User: A tryptophan lies among phenylalanines and arginines at this site on bacterial holo-[acyl-carrier-protein] synthase. How does this minibinder meet it?

Target: MIIGIGTDIIEVQRLQKAIERFGDRFIRRVFTENEIKYSEGKASRFQHLAVRFGAKEALLKAMGTGLRDGILWHEIEIRNDELGKPKIFCSGKCLQKLNDLDVENIHVSLTHAEKYGVATVILEK

Starting binder: DNKWEVVLLKVFRDQETGLLSVLELVYNEKKDSLAFVQIDEEDAKIQVVDSEDEDDKGNVRIDLDSVRADLEDQGVSEDLVDEVVDLVEKANQ

Computed backbone of the complex, before any changes:
């Protein structure tokens, strides 16, 4: 049973400006080391970071009305499986919230163009 | 003096209640401090989700001009801009 859906659209340049201004102060608070490494090898680095940021936001939307009670950005990690398909993994308070909602499956789809990224998340119990 | 500018602002609307939530990355130049804050229309209070300085909790007041500027740059409707600015103004109090 679908218990939540969230979609987010991200203007890549807005994220890029924040990264250029604040560097590691921003990047390392939002992204895991694995997410940073995955994106570093890409010509479209900022697009890859933007859709991951959007995926975290889309997950939070799917769980309810935005971020709650100390869920940290790096508690949400987007990884790619062997086939390159994105998956969401959660820890800490984010995982606790998912368990409270009886979420059994998290589905994510990511896409990007030059200026925008889109992420969609579906929560299934 | 204790003025926090918007670096990156996202607006969410709950589809069931119609209530807004605002997520903001904000910066205080005087303190040289970054914070992630959330404002839910339900209680209209600034919740500091994460910050570089733990002393920032309870001390964030957001520059309304920066909120309006960020939203206008996103190209959202003037009605939504006004609605969000009003919410942040309430939360600043």

Expert: Every structure and binding outcome here is computed, not measured. The binder's strands cover the target's Trp73, Phe22 and Phe26, while its acidic side chains pair with nearby arginines. Each mutant edits the baseline, the best binder so far, and is compared with it.

User: What about tryptophan in place of both Lys10 and Asp70?

Expert: The pair is predicted to be tolerated, leaving the baseline unchanged. On the first strand, Lys10 forms salt bridges with target Asp8 and Glu57, whereas Trp10 lies against target Phe53 and Glu57. On the first helix, position 70 likewise trades its bridge to target Arg14 for packing. Added surface contact may offset the lost charge pairs.

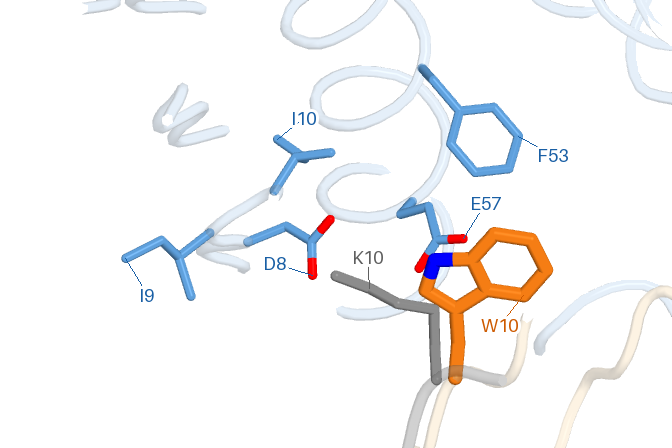
Tryptophan (orange) in place of Lys10 (gray), with target Asp8, Phe53 and Glu57 in blue. Throughout, dashed lines are the polar contacts of just the one model drawn; the text counts only contacts that most of the models share.

User: Tryptophan in place of Asp32, and glycine in place of Gln47?

Expert: This mutant is predicted to be severely damaging. In the baseline, third-strand Asp32 holds target Arg25 by a salt bridge and a backbone hydrogen bond, and loop residue Gln47 bonds to target Asp69. The mutant cannot be placed reliably, so blaming either loss is conjecture.

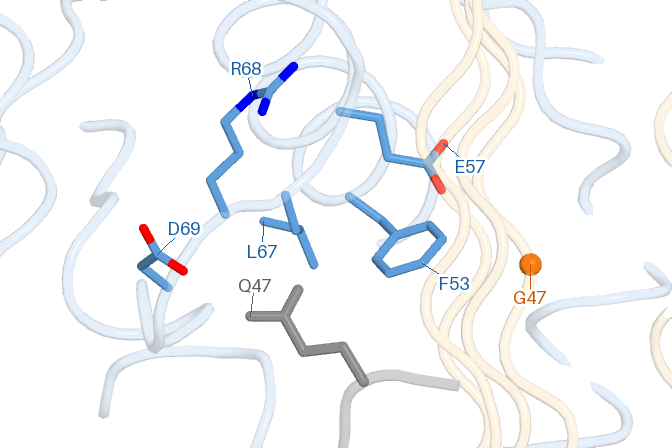
Glycine in place of Gln47, overlaid on the earlier pose near target Arg68 and Asp69.

User: Glutamate in place of both Gln38 and Asp73?

Expert: These edits are predicted to be tolerated, but are not kept. Third-strand position 38 goes from resting on target Leu67 to bonding with its backbone. The longer acid at helix position 73 switches from target Arg14 to Lys17, perhaps an even exchange.

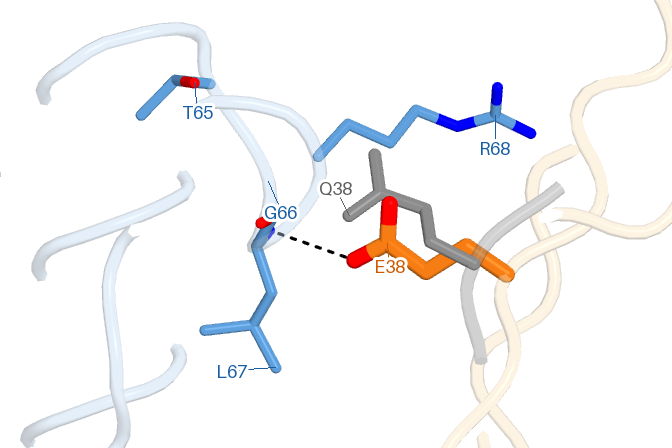
Glutamate in place of Gln38, beside target Gly66 and Leu67.

User: Arginine in place of Glu5 and Phe36, with asparagine in place of Asp50 and Gln74?

Expert: That combination is predicted to be damaging, and the binder docks differently. Phe36, on the third strand, nestles among target Phe26, Val30 and Trp73, but Arg36 pairs with target Glu57 instead. Positions 5 and 50 lose their bridges to target Arg21 and Arg29. Lost hydrophobic contact and lost charge pairing could both contribute.

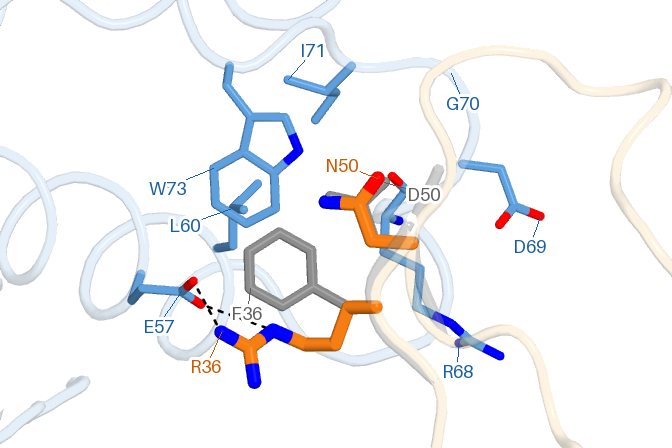
Asparagine in place of Asp50 and arginine in place of Phe36 near target Glu57 and Arg68, with the old binder overlaid on the new pose.

User: Glycine in place of Glu5, glutamine in place of Ser21, phenylalanine in place of Leu23 and tyrosine in place of Phe36?

Expert: Together they are predicted to be very damaging. The pose shifts, the bridge to target Arg21 disappears, and second-strand position 23 leaves target Leu67 and Trp73. Tyr36 bonds to target Glu57, suggesting that its hydroxyl favors a polar partner over the hydrophobic patch, though no edit is isolated.

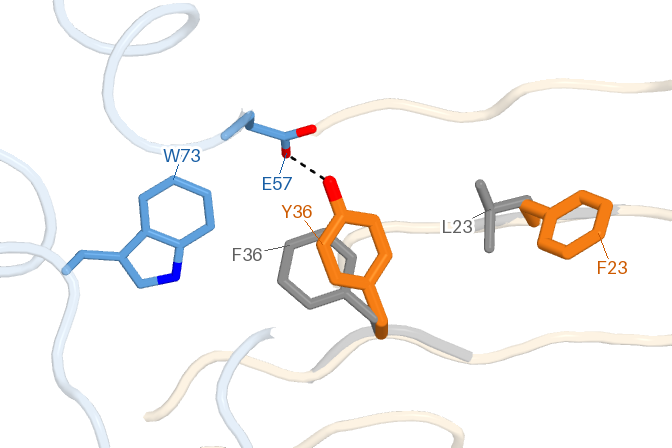
Tyrosine in place of Phe36 and phenylalanine in place of Leu23 near target Glu57 and Trp73, with the old binder overlaid on the new pose.

User: Glutamine in place of Asp50, and glutamate in place of Asp70?

Expert: The mutant is predicted to be tolerated, so the baseline stands. Loop residue Gln50 still touches target Leu72 but gives up the bridge to Arg29, which appears dispensable here. Glu70 preserves the charge pair with target Arg14.

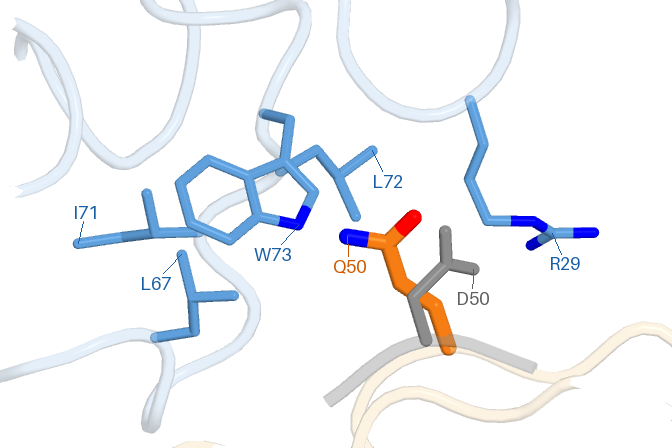
Glutamine in place of Asp50, near target Arg29 and Leu72.

User: Phenylalanine in place of Trp4, lysine in place of Glu16, methionine in place of Ser21 and tryptophan in place of Phe36?

Expert: This set is predicted to be tolerated, without displacing the baseline. Loop positions 4 and 16 make no lasting target contact, while Met21 settles against target Thr65 and Gly66. Trp36 keeps target Phe26 and Trp73 but loses Arg29 and Val30, so gains and losses may cancel.

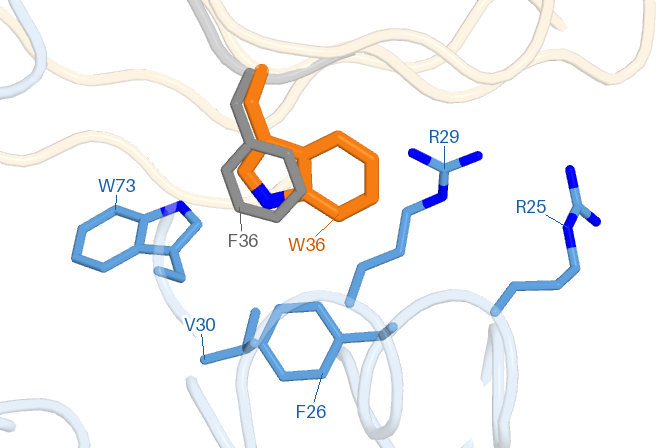
Tryptophan in place of Phe36, near target Phe26 and Trp73.

User: Tryptophan in place of both Phe12 and Phe36?

Expert: This pair is predicted to be advantageous and becomes the baseline. Trp36 again loses target Arg29 and Val30, but now reaches Phe53 alongside Phe26 and Trp73. First-strand Trp12 stays against target Lys61 and leaves Glu57. Larger rings may fill the site better, but Trp36 brings no net gain in the previous mutant, so the credit belongs to the pair.

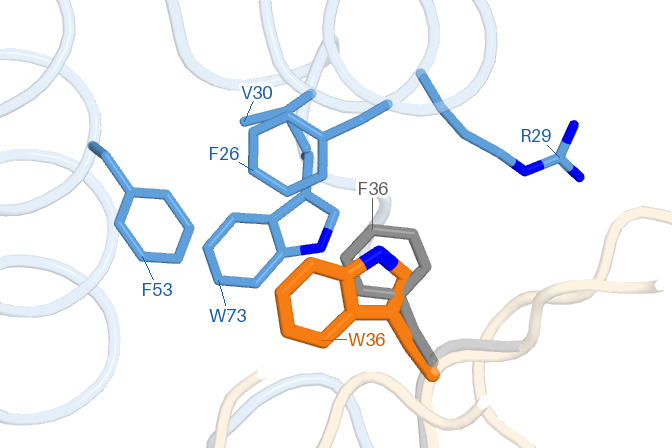
Tryptophan in place of Phe36, among target Phe26, Phe53 and Trp73.

User: Alanine in place of Glu24, and isoleucine in place of Val81?

Expert: The mutant is predicted to be advantageous, and both edits carry forward. These positions, on the second strand and second helix, have no stable target contact before or after, so contacts do not explain the gain. An effect on the binder's own fold is possible.

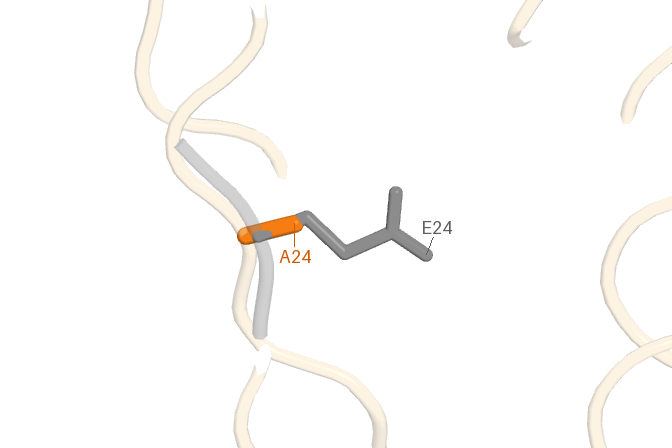
Alanine in place of Glu24, with no target residue close enough to show.

User: Histidine in place of Leu25, and lysine in place of Gln47?

Expert: These edits are predicted to be damaging. Second-strand His25 still meets target Phe26, and Lys47 leans more firmly on target Arg68, but binder Leu8 loses target Ala18 and Phe26. A polar ring may suit the hydrophobic patch poorly, and lysine puts like charges together.

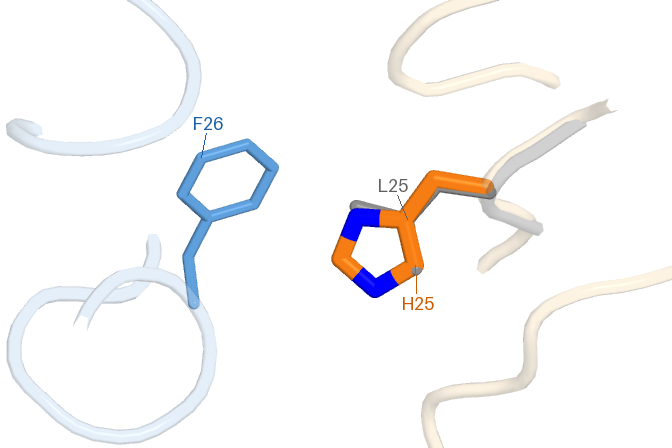
Histidine in place of Leu25, beside target Phe26.

User: Phenylalanine in place of Tyr27, and arginine in place of Asp50?

Expert: That mutant is predicted to be severely damaging. Second-strand Phe27 keeps target Phe22, but Arg50 abandons target Arg29 and Leu72. The pose shifts, and binder Lys10 loses its bridge to target Glu57. Since neutral glutamine is tolerated at position 50, repulsion from the target's arginines is a plausible cause.

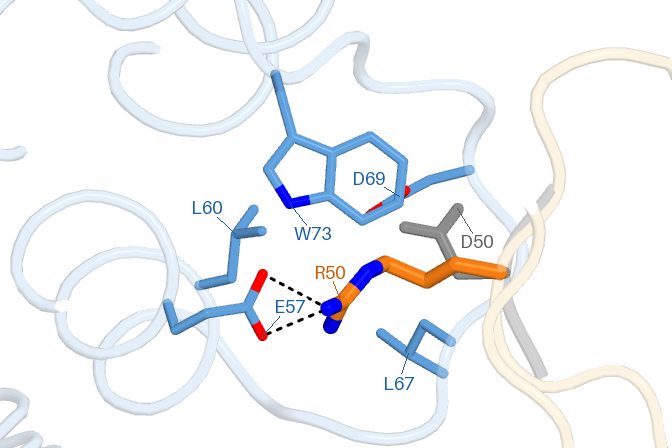
Arginine in place of Asp50 near target Leu67 and Asp69, with the old binder overlaid on the new pose.

User: Lysine in place of Glu16 and Ser21, aspartate in place of Ser51 and alanine in place of Glu83?

Expert: The combination is predicted to be advantageous and forms the new baseline. Positions 16 and 83 stay off the target, Lys21 grazes it, and loop position 51 loses its backbone bond to target Arg29. The gain may be indirect: binder Gln38, Asp40 and Asp43 now engage target Arg68.

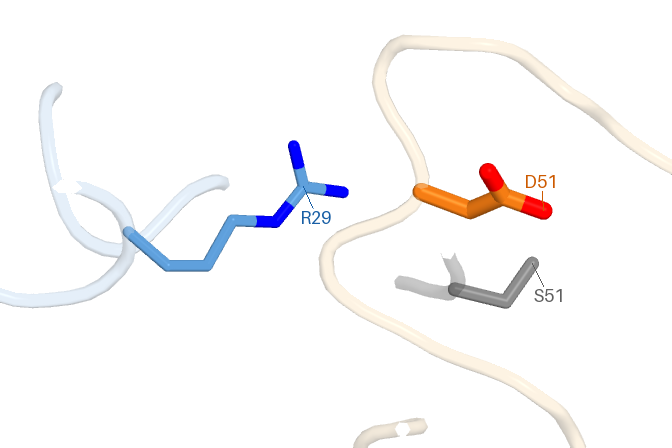
Aspartate in place of Ser51 near target Arg29, with the old binder overlaid on the new pose.

User: Valine in place of Asp14, phenylalanine in place of Gln15, asparagine in place of Gln38 and tryptophan in place of Asp40?

Expert: This set is predicted to be highly damaging. Position 15 loses its hydrogen bond to the backbone of target Ile5. Gln38 bonds to the backbone of target Thr65 and Leu67, which the shorter asparagine may not reach. Nearby, Trp40 still touches target Arg68 but cannot form aspartate's salt bridge.

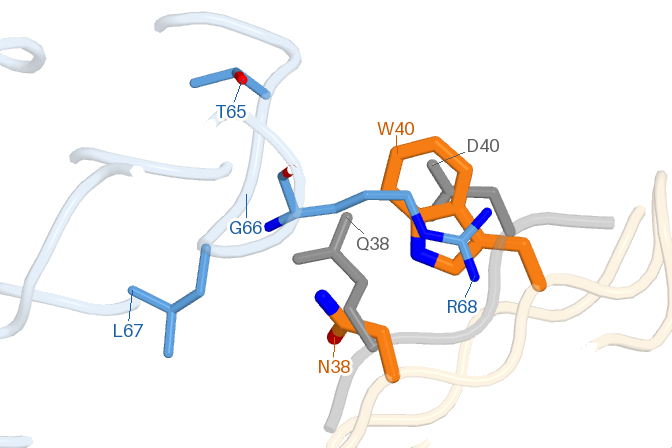
Asparagine in place of Gln38 and tryptophan in place of Asp40, along target Thr65 to Arg68.

User: Glutamine in place of Trp12, and threonine in place of Asp14?

Expert: Together these first-strand edits are predicted to be very damaging. Gln12 retains target Lys61 but loses Gly66, and binder Leu8 and Trp36 both slip off target Phe26. Asp14 only brushes target Gly64, so losing the broad ring seems the likelier cause, although Thr14 may contribute.

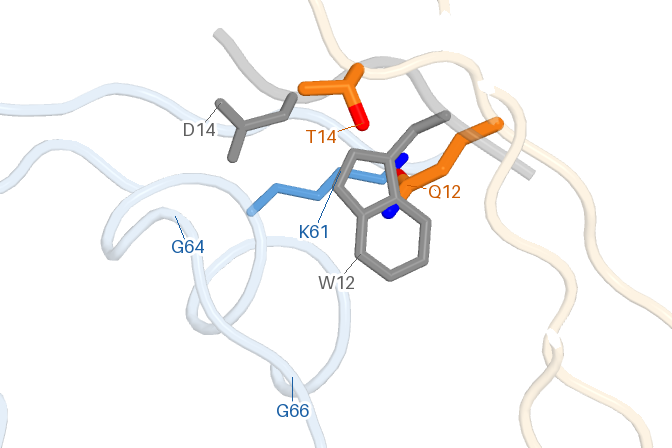
Glutamine in place of Trp12 and threonine in place of Asp14, near target Lys61, Gly64 and Gly66.

User: Methionine in place of Leu8, phenylalanine in place of Trp36, glutamate in place of Gln38 and isoleucine in place of Val49?

Expert: The result is predicted to be damaging. Met8 exchanges target Ala18 for Phe53, while Glu38 and Ile49 stay against the target's Leu67 loop. The smaller Phe36 loses target Phe26 and Phe53, which may leave the aromatic patch underfilled.

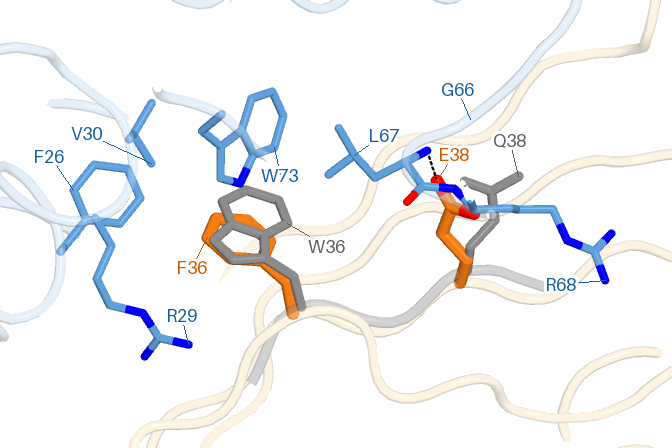
Phenylalanine in place of Trp36 and glutamate in place of Gln38, near target Phe26, Leu67 and Trp73.

User: Phenylalanine in place of Trp36, with tyrosine in place of Asp40?

Expert: This too is predicted to be damaging. Phe36 falls short of target Phe53, and Tyr40 rests on target Arg68 without a salt bridge. Both returns to phenylalanine point toward tryptophan at position 36, though neither isolates it.

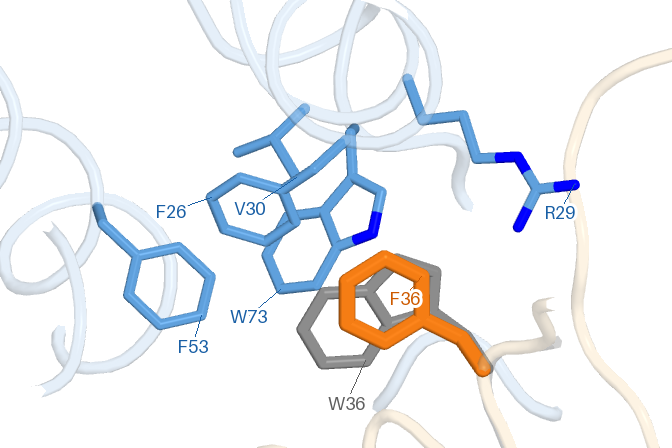
Phenylalanine in place of Trp36, near target Phe26, Phe53 and Trp73.

User: Aspartate in place of Glu5, isoleucine in place of Leu8, and arginine in place of Lys10 and Gln38?

Expert: These edits are predicted to be severely damaging. Arg10 preserves lysine's salt bridges, but the shorter Asp5 misses target Arg21, and Ile8 loses target Arg14. Arg38 merely skims the loop where glutamine forms hydrogen bonds, possibly repelled by target Arg68.

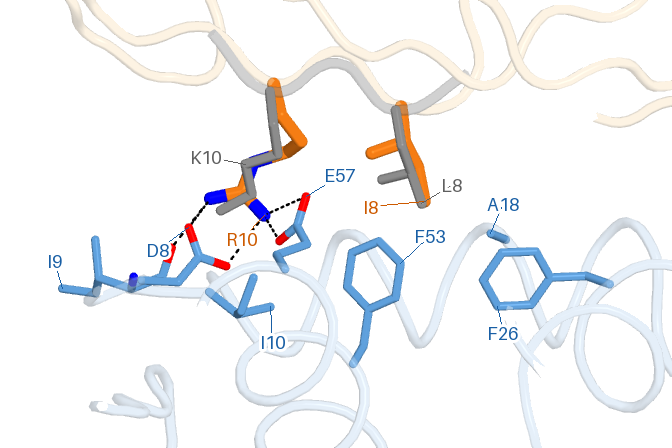
Arginine in place of Lys10 and isoleucine in place of Leu8, near target Asp8, Ala18, Phe26 and Glu57.

User: Which design is best overall?

Expert: The current baseline, predicted to be far better than the start. It carries Trp12, Lys16, Lys21, Ala24, Trp36, Asp51, Ile81 and Ala83.

Its sequence: DNKWEVVLLKVWRDQKTGLLKVLALVYNEKKDSLAWVQIDEEDAKIQVVDDEDEDDKGNVRIDLDSVRADLEDQGVSEDLIDAVVDLVEKANQ

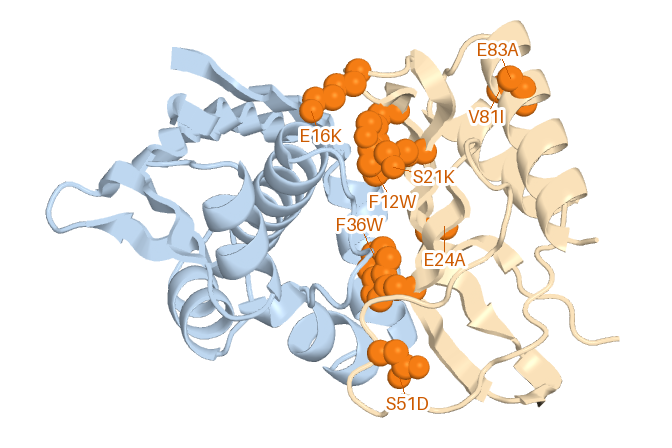
The final complex, with the target pale blue, the binder pale orange and the changed side chains as orange spheres.

User: What does this target want from a binder?

Expert: The predictions favor a hydrophobic center with large rings: binder Trp36 among target Phe26, Val30, Phe53 and Trp73, and binder Trp12 against target Lys61 and Gly66. Leucines at binder positions 8, 23, 25 and 34 complete that surface.

Around it, they favor acids facing arginines: binder Glu5, Asp32, Asp50 and Asp70 meet target Arg21, Arg25, Arg29 and Arg14 respectively, while binder Asp40 and Asp43 share target Arg68. Binder Gln15 and Gln38 supply hydrogen bonds to the target's backbone. Binder Lys10 pairs with the target's acids, though positions 10, 50 and 70 each accept an uncharged replacement.

With the caution that these edits come in groups, the predictions argue against polar side chains at binder positions 12, 25 and 36, positive charge at 38 and 50, and shorter side chains at 5 and 38.